Mutations in a minibinder against a Zn-ribbon-containing protein from Methanopyri

Target, the Zn-ribbon-containing protein: MSLRCPRCGGPVRPSLDRLECEECEWSKELRSRPRKDTRLKWMKEYARRFLREEFDDCGVSEVIVRGPRGKGAGYLAATVYVDDHHKAIGKDGSRVKEVEEKLETLADELGVPPVRITVHPSSALGRR

Starting binder, 66 residues: QRAYERLFERAVEELKEFLENRSKSIDRDDAYFPLFIADWLQREAGIVNSPEFKELKKRMLEILLQ

Modelled complex:
Amino acid sequence: MSLRCPRCGGPVRPSLDRLECEECEWSKELRSRPRKDTRLKWMKEYARRFLREEFDDCGVSEVIVRGPRGKGAGYLAATVYVDDHHKAIGKDGSRVKEVEEKLETLADELGVPPVRITVHPSSALGRR
Amino acid sequence: QRAYERLFERAVEELKEFLENRSKSIDRDDAYFPLFIADWLQREAGIVNSPEFKELKKRMLEILLQ
């Protein structure tokens, strides 16, 4: 049995902390808005997975996401270790900037700091 | 390539695993995240509507409501 909006009968979708009707204004709070530390955990896990897939053509060895860092709201620091770091960075850093913009959409939705990406060669992994 | 499609597939797999292992101590917030992410990807990243995910979403929402 599918969940239907009690007001109009339309389909219902999950949002951050509520169910929302896709066709009218009805919504129902599912539970309290997830705490900030939970939303940060979600964003870090998503970023780790997204960056692995986004840079797959460059040979990803590892993705590490830490933070928040910096003053104020800060940023989430993502480090991507790849075999072909020039390909990952792109001309004038354009690929990295483009990928940061893709992650910003979800970060905004979750109300967490944006992700900043640093790319290293895979050979740098495990030094020390 | 489409990192969004692979993440959608992974989120769907995690939802299937949650439904199969409900008796294990899985945090409901952890199960909610793959549901939220799959729905987000479908809407915002233009992932093709999936009858499989539509059914998984219904089952997960029923569990999370009660």
């Amino acid at each position: 049995m599918s969940l239907r909006c009690p007001r109009c009968g339309g389909p219902v979708r999950p949002s951050l902390d509520r169910l929302e009707c896709e066709e009218c204004e009805w919504s129902k709070e599912l539970r309290s808005r997830p705490r900030k530390d939970t939303r940060l955990k979600w964003m870090k896990e998503y970023a780790r997975r997204f960056l692995r897939e986004e840079f797959d053509d460059c040979g990803v060895s590892e993705v590490i996401v830490r933070g928040p860092r910096g003053k104020g709201a800060g940023y989430l620091a993502a480090t991507v270790y790849v075999d072909d770091h020039h390909k990952a960075i792109g001309k004038d850093g354009s690929r990295v900037k483009e990928v940061e913009e893709k992650l910003e959409t979800l970060a905004d939705e979750l109300g967490v700091p944006p992700v900043r990406i640093t790319v290293h060669p895979s050979s740098a992994l495990g030094r020390r | 390539q489409r990192a969004y499609e692979r993440l959608f597939e992974r989120a769907v797999e995690e939802l299937k695993e949650f439904l199969e292992n409900r008796s294990k101590s899985i945090d409901r917030d952890d199960a909610y995240f793959p549901l939220f992410i799959a729905d987000w990807l479908q809407r915002e990243a233009g992932i093709v509507n999936s009858p499989e995910f539509k059914e998984l979403k219904k089952r997960m929402l029923e569990i999370l409501l009660q």

The site has three parts, one for each binder helix. Helix 1 lies along a target helix bearing Y46, R49, F50 and E53. Helix 2 crosses the middle, reaching from target P14, S15 and L16 to W42, L106 and E109. Helix 3 covers a small hydrophobic patch at target L3 and L19. All structures and binding effects here are computed rather than measured, and may be mistaken.

Each round mutates the baseline, meaning the best binder so far.

Round 1 sets W40F/L61I against the starting design, and its predicted binding is superior. In helix 2, phenylalanine covers target T105, L106 and E109 as tryptophan did, and in helix 3, isoleucine keeps leucine's contacts with target L3 and L19. Binder R43 gains a salt bridge to target E109, while binder D30 loses one to target K41. The mutated positions keep their partners, so a better fit or the new ion pair may account for the gain. Both mutations are carried forward.

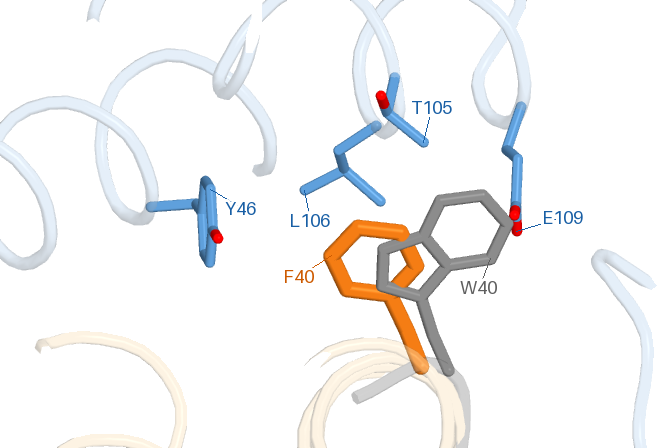
W40F beside target Y46, T105, L106 and E109, with the old side chain gray, the new one orange and target residues blue. Here and below, any dashes link polar atoms that lie close in one sampled model; only those that persist from model to model count as bonds in the text.

Round 2 makes Q1S/D29Q/Y32L, which the model estimates to boost binding. In helix 2, binder Y32 hydrogen-bonded to the backbone of target S15 and L16 and touched L30, R31 and W42; leucine keeps only the R31 contact. Binder Q29 rests against target R31 without aspartate's salt bridge, and the new N-terminal serine grazes target E54 and K102. These mostly lost contacts do not explain the improvement. All three mutations join the baseline.

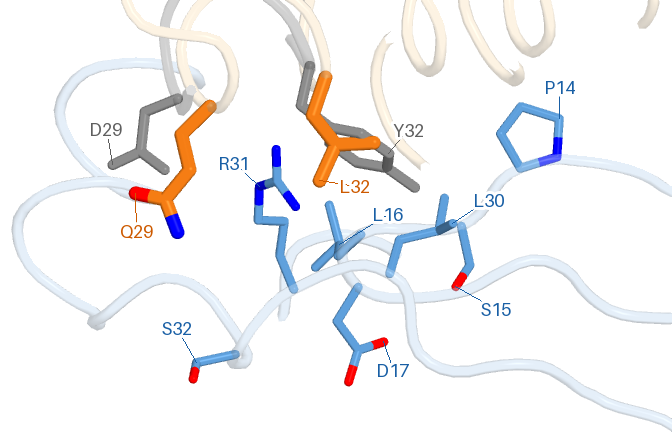
Y32L and D29Q near target S15, L16, L30 and R31.

In round 3, one would expect A11F/F36L/E62R to bind more tightly than the baseline. Binder A11, in helix 1, had no steady partner, whereas phenylalanine reaches target Y46 and R49. At binder position 36, leucine keeps target S15 and L16, adds P14 and gives up L106, E109 and L110. Binder R62 only brushes target M1. The new ring may fill empty space beside the target tyrosine, though its contribution is not isolated. This variant becomes the baseline.

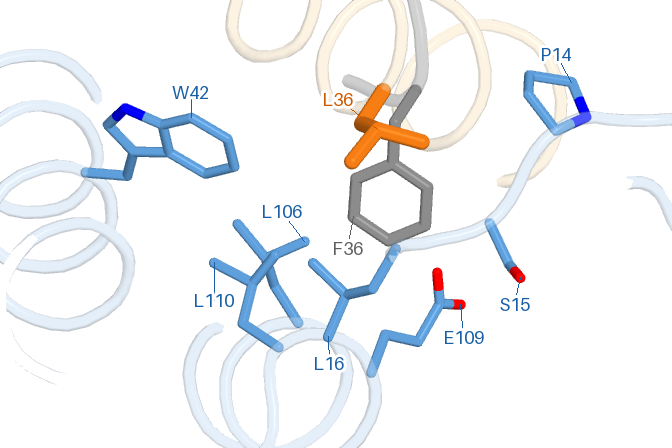
F36L among target P14, S15, L16, W42 and L106.

Round 4 puts L32M/D39I/K58L on the binder, and predicted affinity matches the baseline. Binder L32 by now sits on target P34 and W42; methionine keeps both and adds L30. Binder I39 settles on target P14 and S15, where aspartate made little contact, and binder L58 meets target L3 as lysine did. Binder F11 loses target Y46, however, so gains and losses may cancel. The baseline stays.

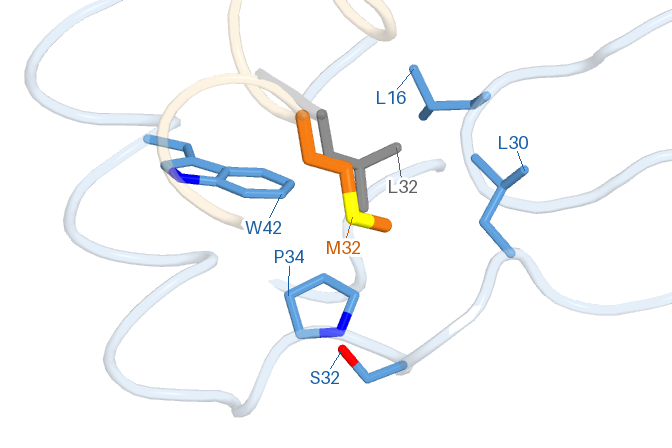
L32M beside target L30, P34 and W42.

Round 5 tries R28E/L32D/F40V, which, from what the model says, likely diminishes binding greatly. The variant cannot be placed reliably, so only the old contacts guide interpretation. Aspartate puts a charge where binder L32 covered nonpolar target P34 and W42, and valine is probably too short to replace binder F40 over target T105, L106 and E109. Binder R28 had only skimmed target R31. None of the mutations is kept.

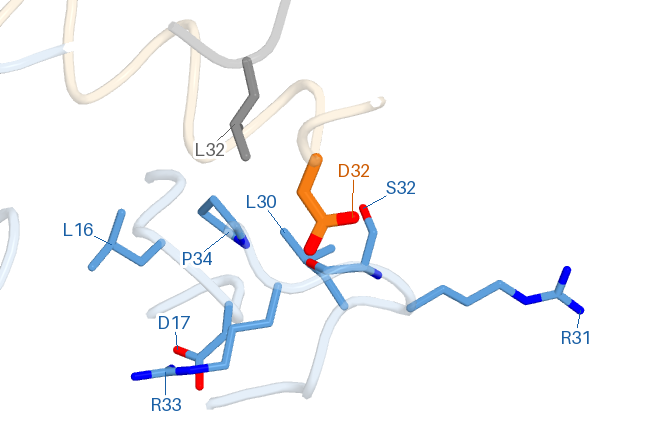
L32D overlaid on the baseline pose, near target L16, L30, R31 and P34.

In round 6, the likely effect of Y4F/R10Q/D39E is that modelled binding gets neither stronger nor weaker. Binder F4 keeps tyrosine's contacts with target F50 and K102, suggesting that the hydroxyl is dispensable. Binder Q10 replaces a like-charge approach to target R49 with a hydrogen bond to target E53, while binder E39 brings its negative charge close to target E22. One repulsion may simply replace another, and the baseline is unchanged.

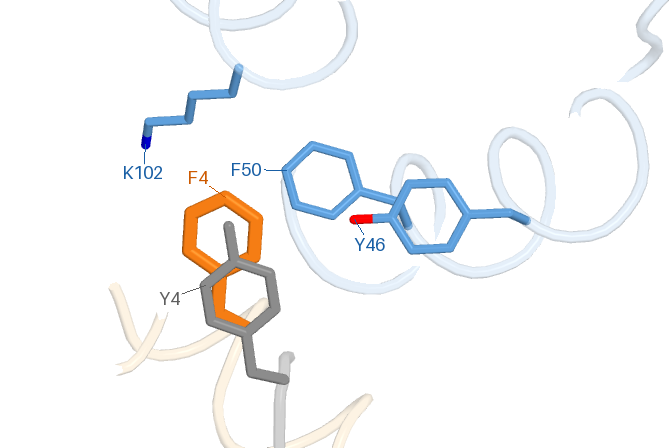
Y4F beside target Y46, F50 and K102.

Round 7 compares R10Q/L41S with the baseline, and its computed binding is far inferior. No dependable binding arrangement emerges. Binder L41, in helix 2, had rested against target Y46, and a small polar serine would leave that ring less covered. Since R10Q was tolerated in round 6, albeit with other mutations, L41S is the likelier cause. The variant is dropped.

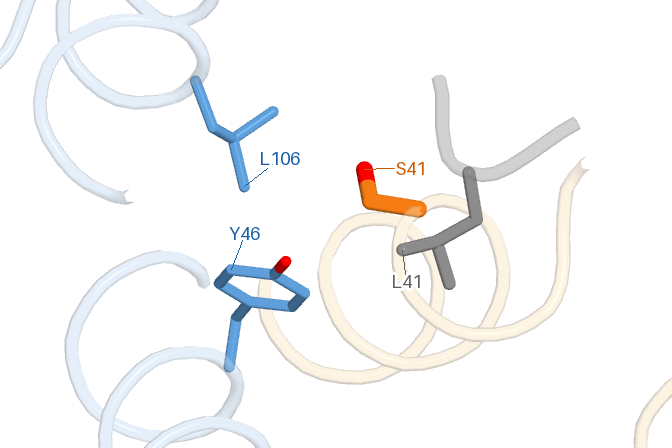
L41S overlaid on the baseline pose, with target Y46 and L106.

For round 8, the model estimates that D39E/K58D leaves binding about the same. Binder E39 touches target P14 but again approaches the like charge of target E22. In helix 3, binder D58 exchanges lysine's packing against target L3 for a hydrogen bond to its backbone and contact with target S2. This edge of the site seems to accept either chemistry. Neither mutation is adopted.

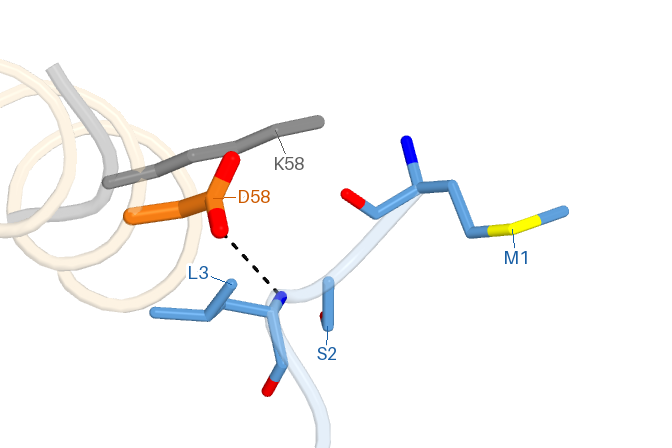
K58D beside target M1, S2 and L3.

Round 9 introduces Q29L/F40L/R43Q, and one would expect it to bind far more weakly than the baseline. Its position on the target is uncertain. In the baseline, binder Q29 touches target P34, binder F40 covers target T105, L106 and E109, and binder R43 pairs with that same glutamate. Removing the ring and the charge together plausibly loosens the hold on this target helix, although Q29L may contribute. The baseline stands.

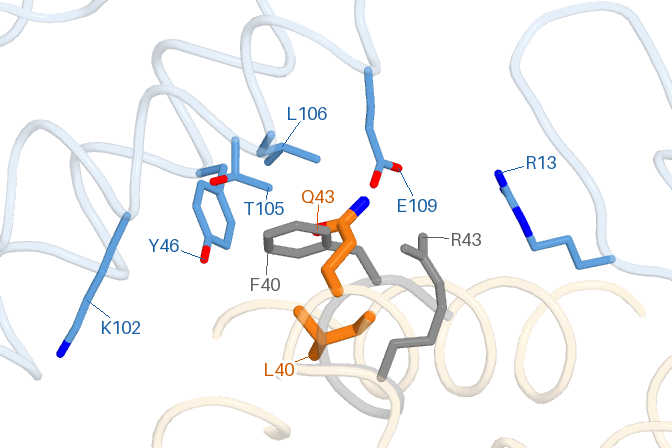
F40L and R43Q overlaid on the baseline pose, near target R13, T105, L106 and E109.

Round 10 places L32M/L36T/L65M on the binder, and predicted affinity decreases. Binder L36 lay against target P14, S15 and L16, whereas the smaller, more polar threonine hardly reaches that stretch. Binder M65 likewise makes only glancing contact with target L19 and K28, where leucine sat firmly. Binder M32, tolerated in round 4, meets target L30 and W42. Looser packing at positions 36 and 65 is a reasonable explanation, and the variant is set aside.

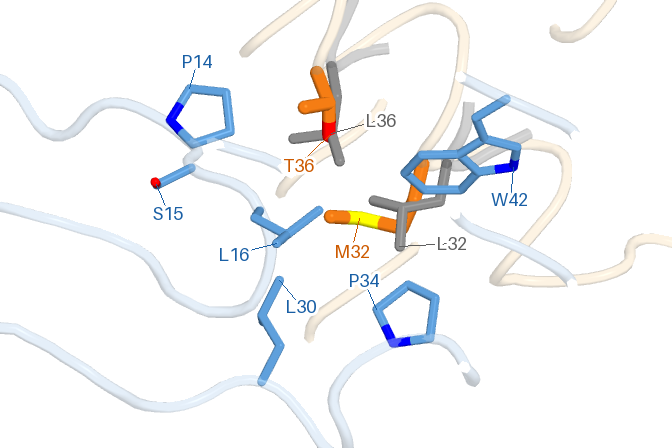
L32M and L36T among target P14, S15, L16, L30 and W42.

According to the model, round 11's R28V/D39E/Q42K likely has no effect on binding. Valine loses the faint contact of binder R28 with target R31, binder position 42 has no steady partner before or after, and binder E39 again lies near target E22. These helix 2 positions appear peripheral to the interface. Nothing is carried forward.

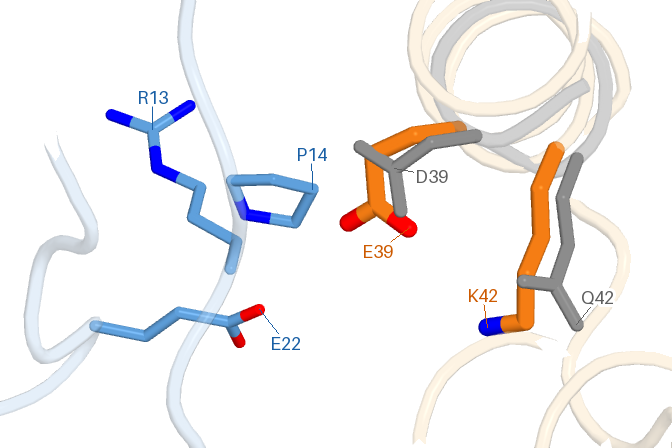
D39E and Q42K with target R13, P14 and E22.

The expected effect of R28D/F40E/L65E in round 12 is that binding gets much weaker. The model finds no trustworthy placement. Glutamate replaces binder F40, which faced target L106 and E109, and binder L65, which lay on target L19 and K28. Burying carboxylates against leucines is costly, and the one at position 40 could also repel target E109. The individual effects cannot be separated, and the variant is discarded.

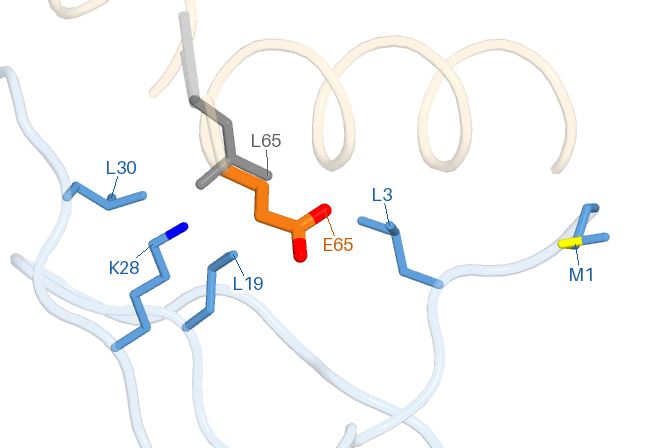
L65E near target L3, L19, K28 and L30.

Round 13 sets L41S/I61L against the baseline, and its predicted binding is far inferior. The complex is too uncertain to read new contacts. I61L restores the starting residue, which already fitted against target L3 and L19, while L41S again removes the leucine from target Y46. Together with round 7, this points toward binder L41, which might also support the binder's own fold. The baseline is retained.

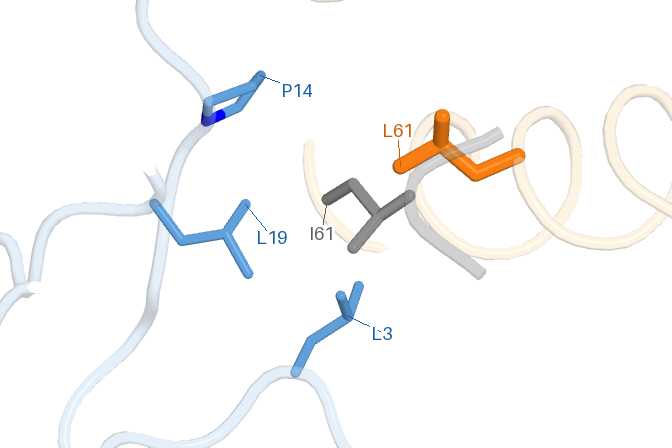
I61L overlaid on the baseline pose, with target L3, P14 and L19.

In round 14, the model estimates that Q29S/L32A/E44R diminishes binding. Binder Q29 and L32 both touched target P34, with the leucine also covering target W42. Their shorter replacements lose the proline and scarcely reach the tryptophan. Binder position 44 only grazes target T105 with either charge. The start of helix 2 probably needs more bulk to span the gap, and the mutations are not kept.

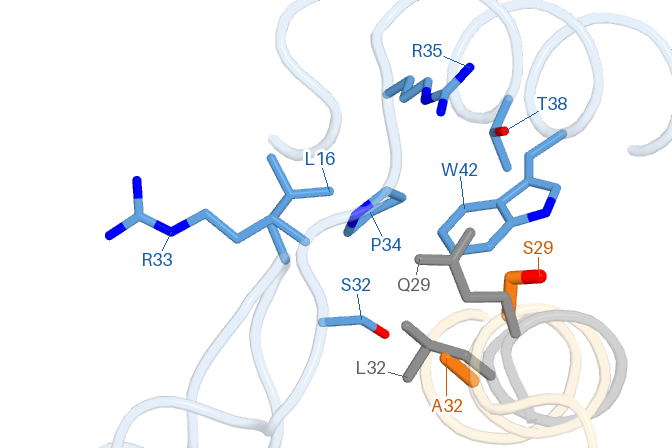
Q29S and L32A near target P34, T38 and W42.

One would expect the round 15 variant, R10Q/K58D, to bind about as tightly as the baseline. Binder Q10 again avoids the like charge of target R49 and hydrogen-bonds to target E53. Binder D58 gives up lysine's packing on target L3 and this time only skims the target's N-terminus, so the backbone hydrogen bond of round 8 looks unreliable. The baseline does not change.

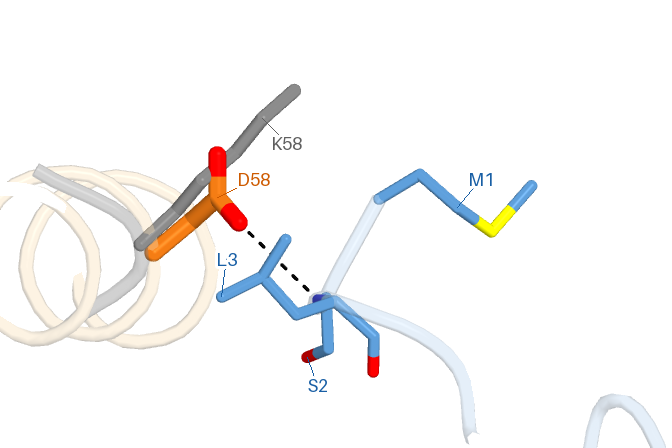
K58D with target M1, S2 and L3.

Round 16 puts S1E/L7V/R62H on the binder, and computed affinity falls below the baseline. Binder V7 keeps leucine's contacts with target R49, F50 and E53 and adds Y46. Binder H62 sits more firmly on target M1 than arginine did, and binder position 1 remains marginal. The contacts do not account for the loss, though valine's lower helix propensity could play a part. The variant is dropped.

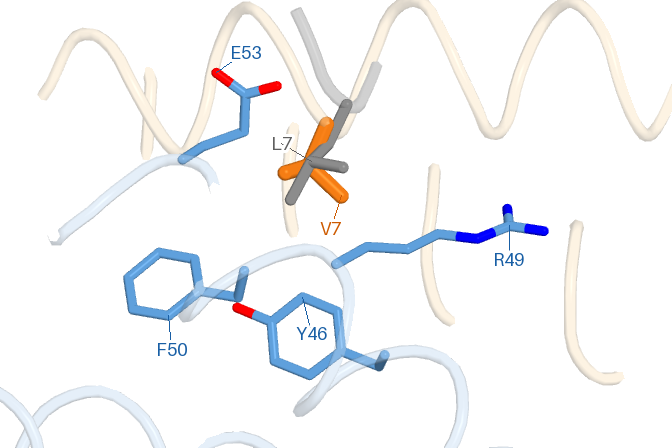
L7V beside target Y46, R49, F50 and E53.

Round 17 tries F11A/L41G/I61Y, which the model says likely weakens binding sharply. No reliable complex results. Binder F11 and L41 both covered target Y46, so alanine and glycine would strip that packing, and glycine may also destabilize helix 2. Tyrosine could be too bulky where binder I61 fitted against target L3 and L19. Any of these may contribute, and none is kept.

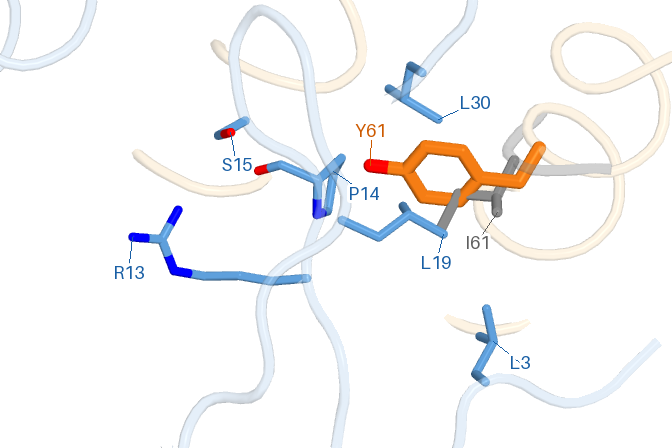
I61Y overlaid on the baseline pose, near target L3, P14, L19 and L30.

In round 18, the predicted effect of F40L/R43Q/R62K is that binding gets much weaker. Binder L40 holds target L106 but loses the ring's contacts with T105 and E109. Binder Q43 has no steady partner, so the salt bridge to target E109 disappears. Binder K62 brushes target M1 as arginine did. Round 9 shares F40L/R43Q and also fares badly, which implicates the pair without separating its members. The baseline stays.

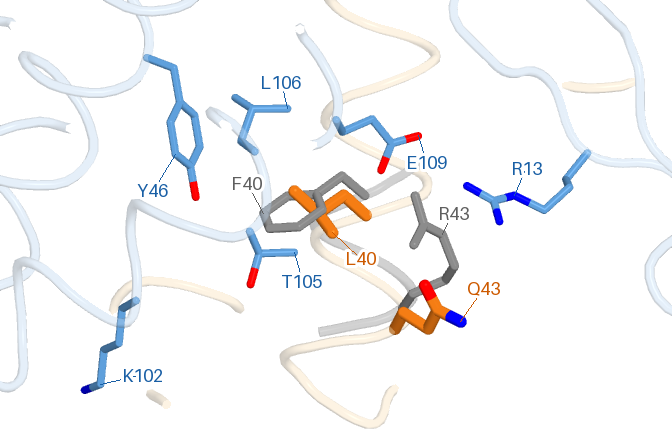
F40L and R43Q beside target R13, T105, L106 and E109.

The best design overall is the round 3 variant, carrying Q1S/A11F/D29Q/Y32L/F36L/W40F/L61I/E62R. It is predicted to bind far better than the start, and its interface is modelled with confidence.

Final binder: SRAYERLFERFVEELKEFLENRSKSIDRQDALFPLLIADFLQREAGIVNSPEFKELKKRMIRILLQ

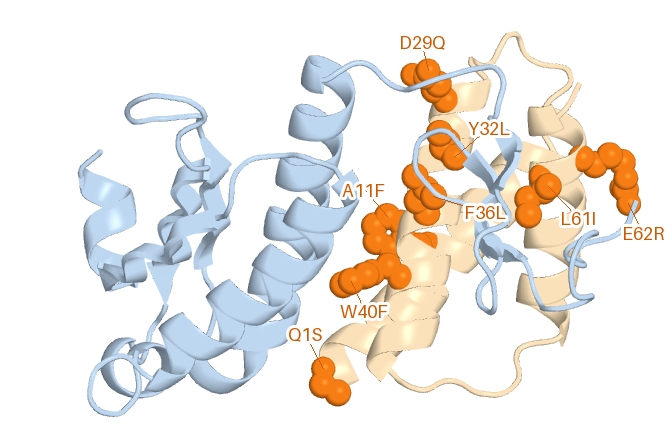
The final complex, with the target pale blue, the binder pale orange and side chains that differ from the start as orange spheres.

The predictions favor a hydrophobic center on helix 2. They prefer phenylalanine at binder position 40, over target T105, L106 and E109, together with arginine at 43 to pair with that glutamate. They also favor surrounding target Y46 with binder F11, I37 and L41. Medium-sized nonpolar side chains suit binder position 32, against target P34 and W42, and position 36, against target P14, S15 and L16. On the flanks, the favored design keeps an aromatic ring at binder position 4 and leucine at 7 on target F50, with branched aliphatic residues at 61 and 65 around target L19.

Binder positions 10, 28, 39, 42 and 58 appear tolerant, with no predicted gain from the substitutions tried. Because mutations always come in groups, preferences at single positions remain inferences. The predictions argue against acidic residues at binder positions 32, 40 and 65, small or polar residues at 32, 36 and 41, and losing the ring at 40 together with the positive charge at 43.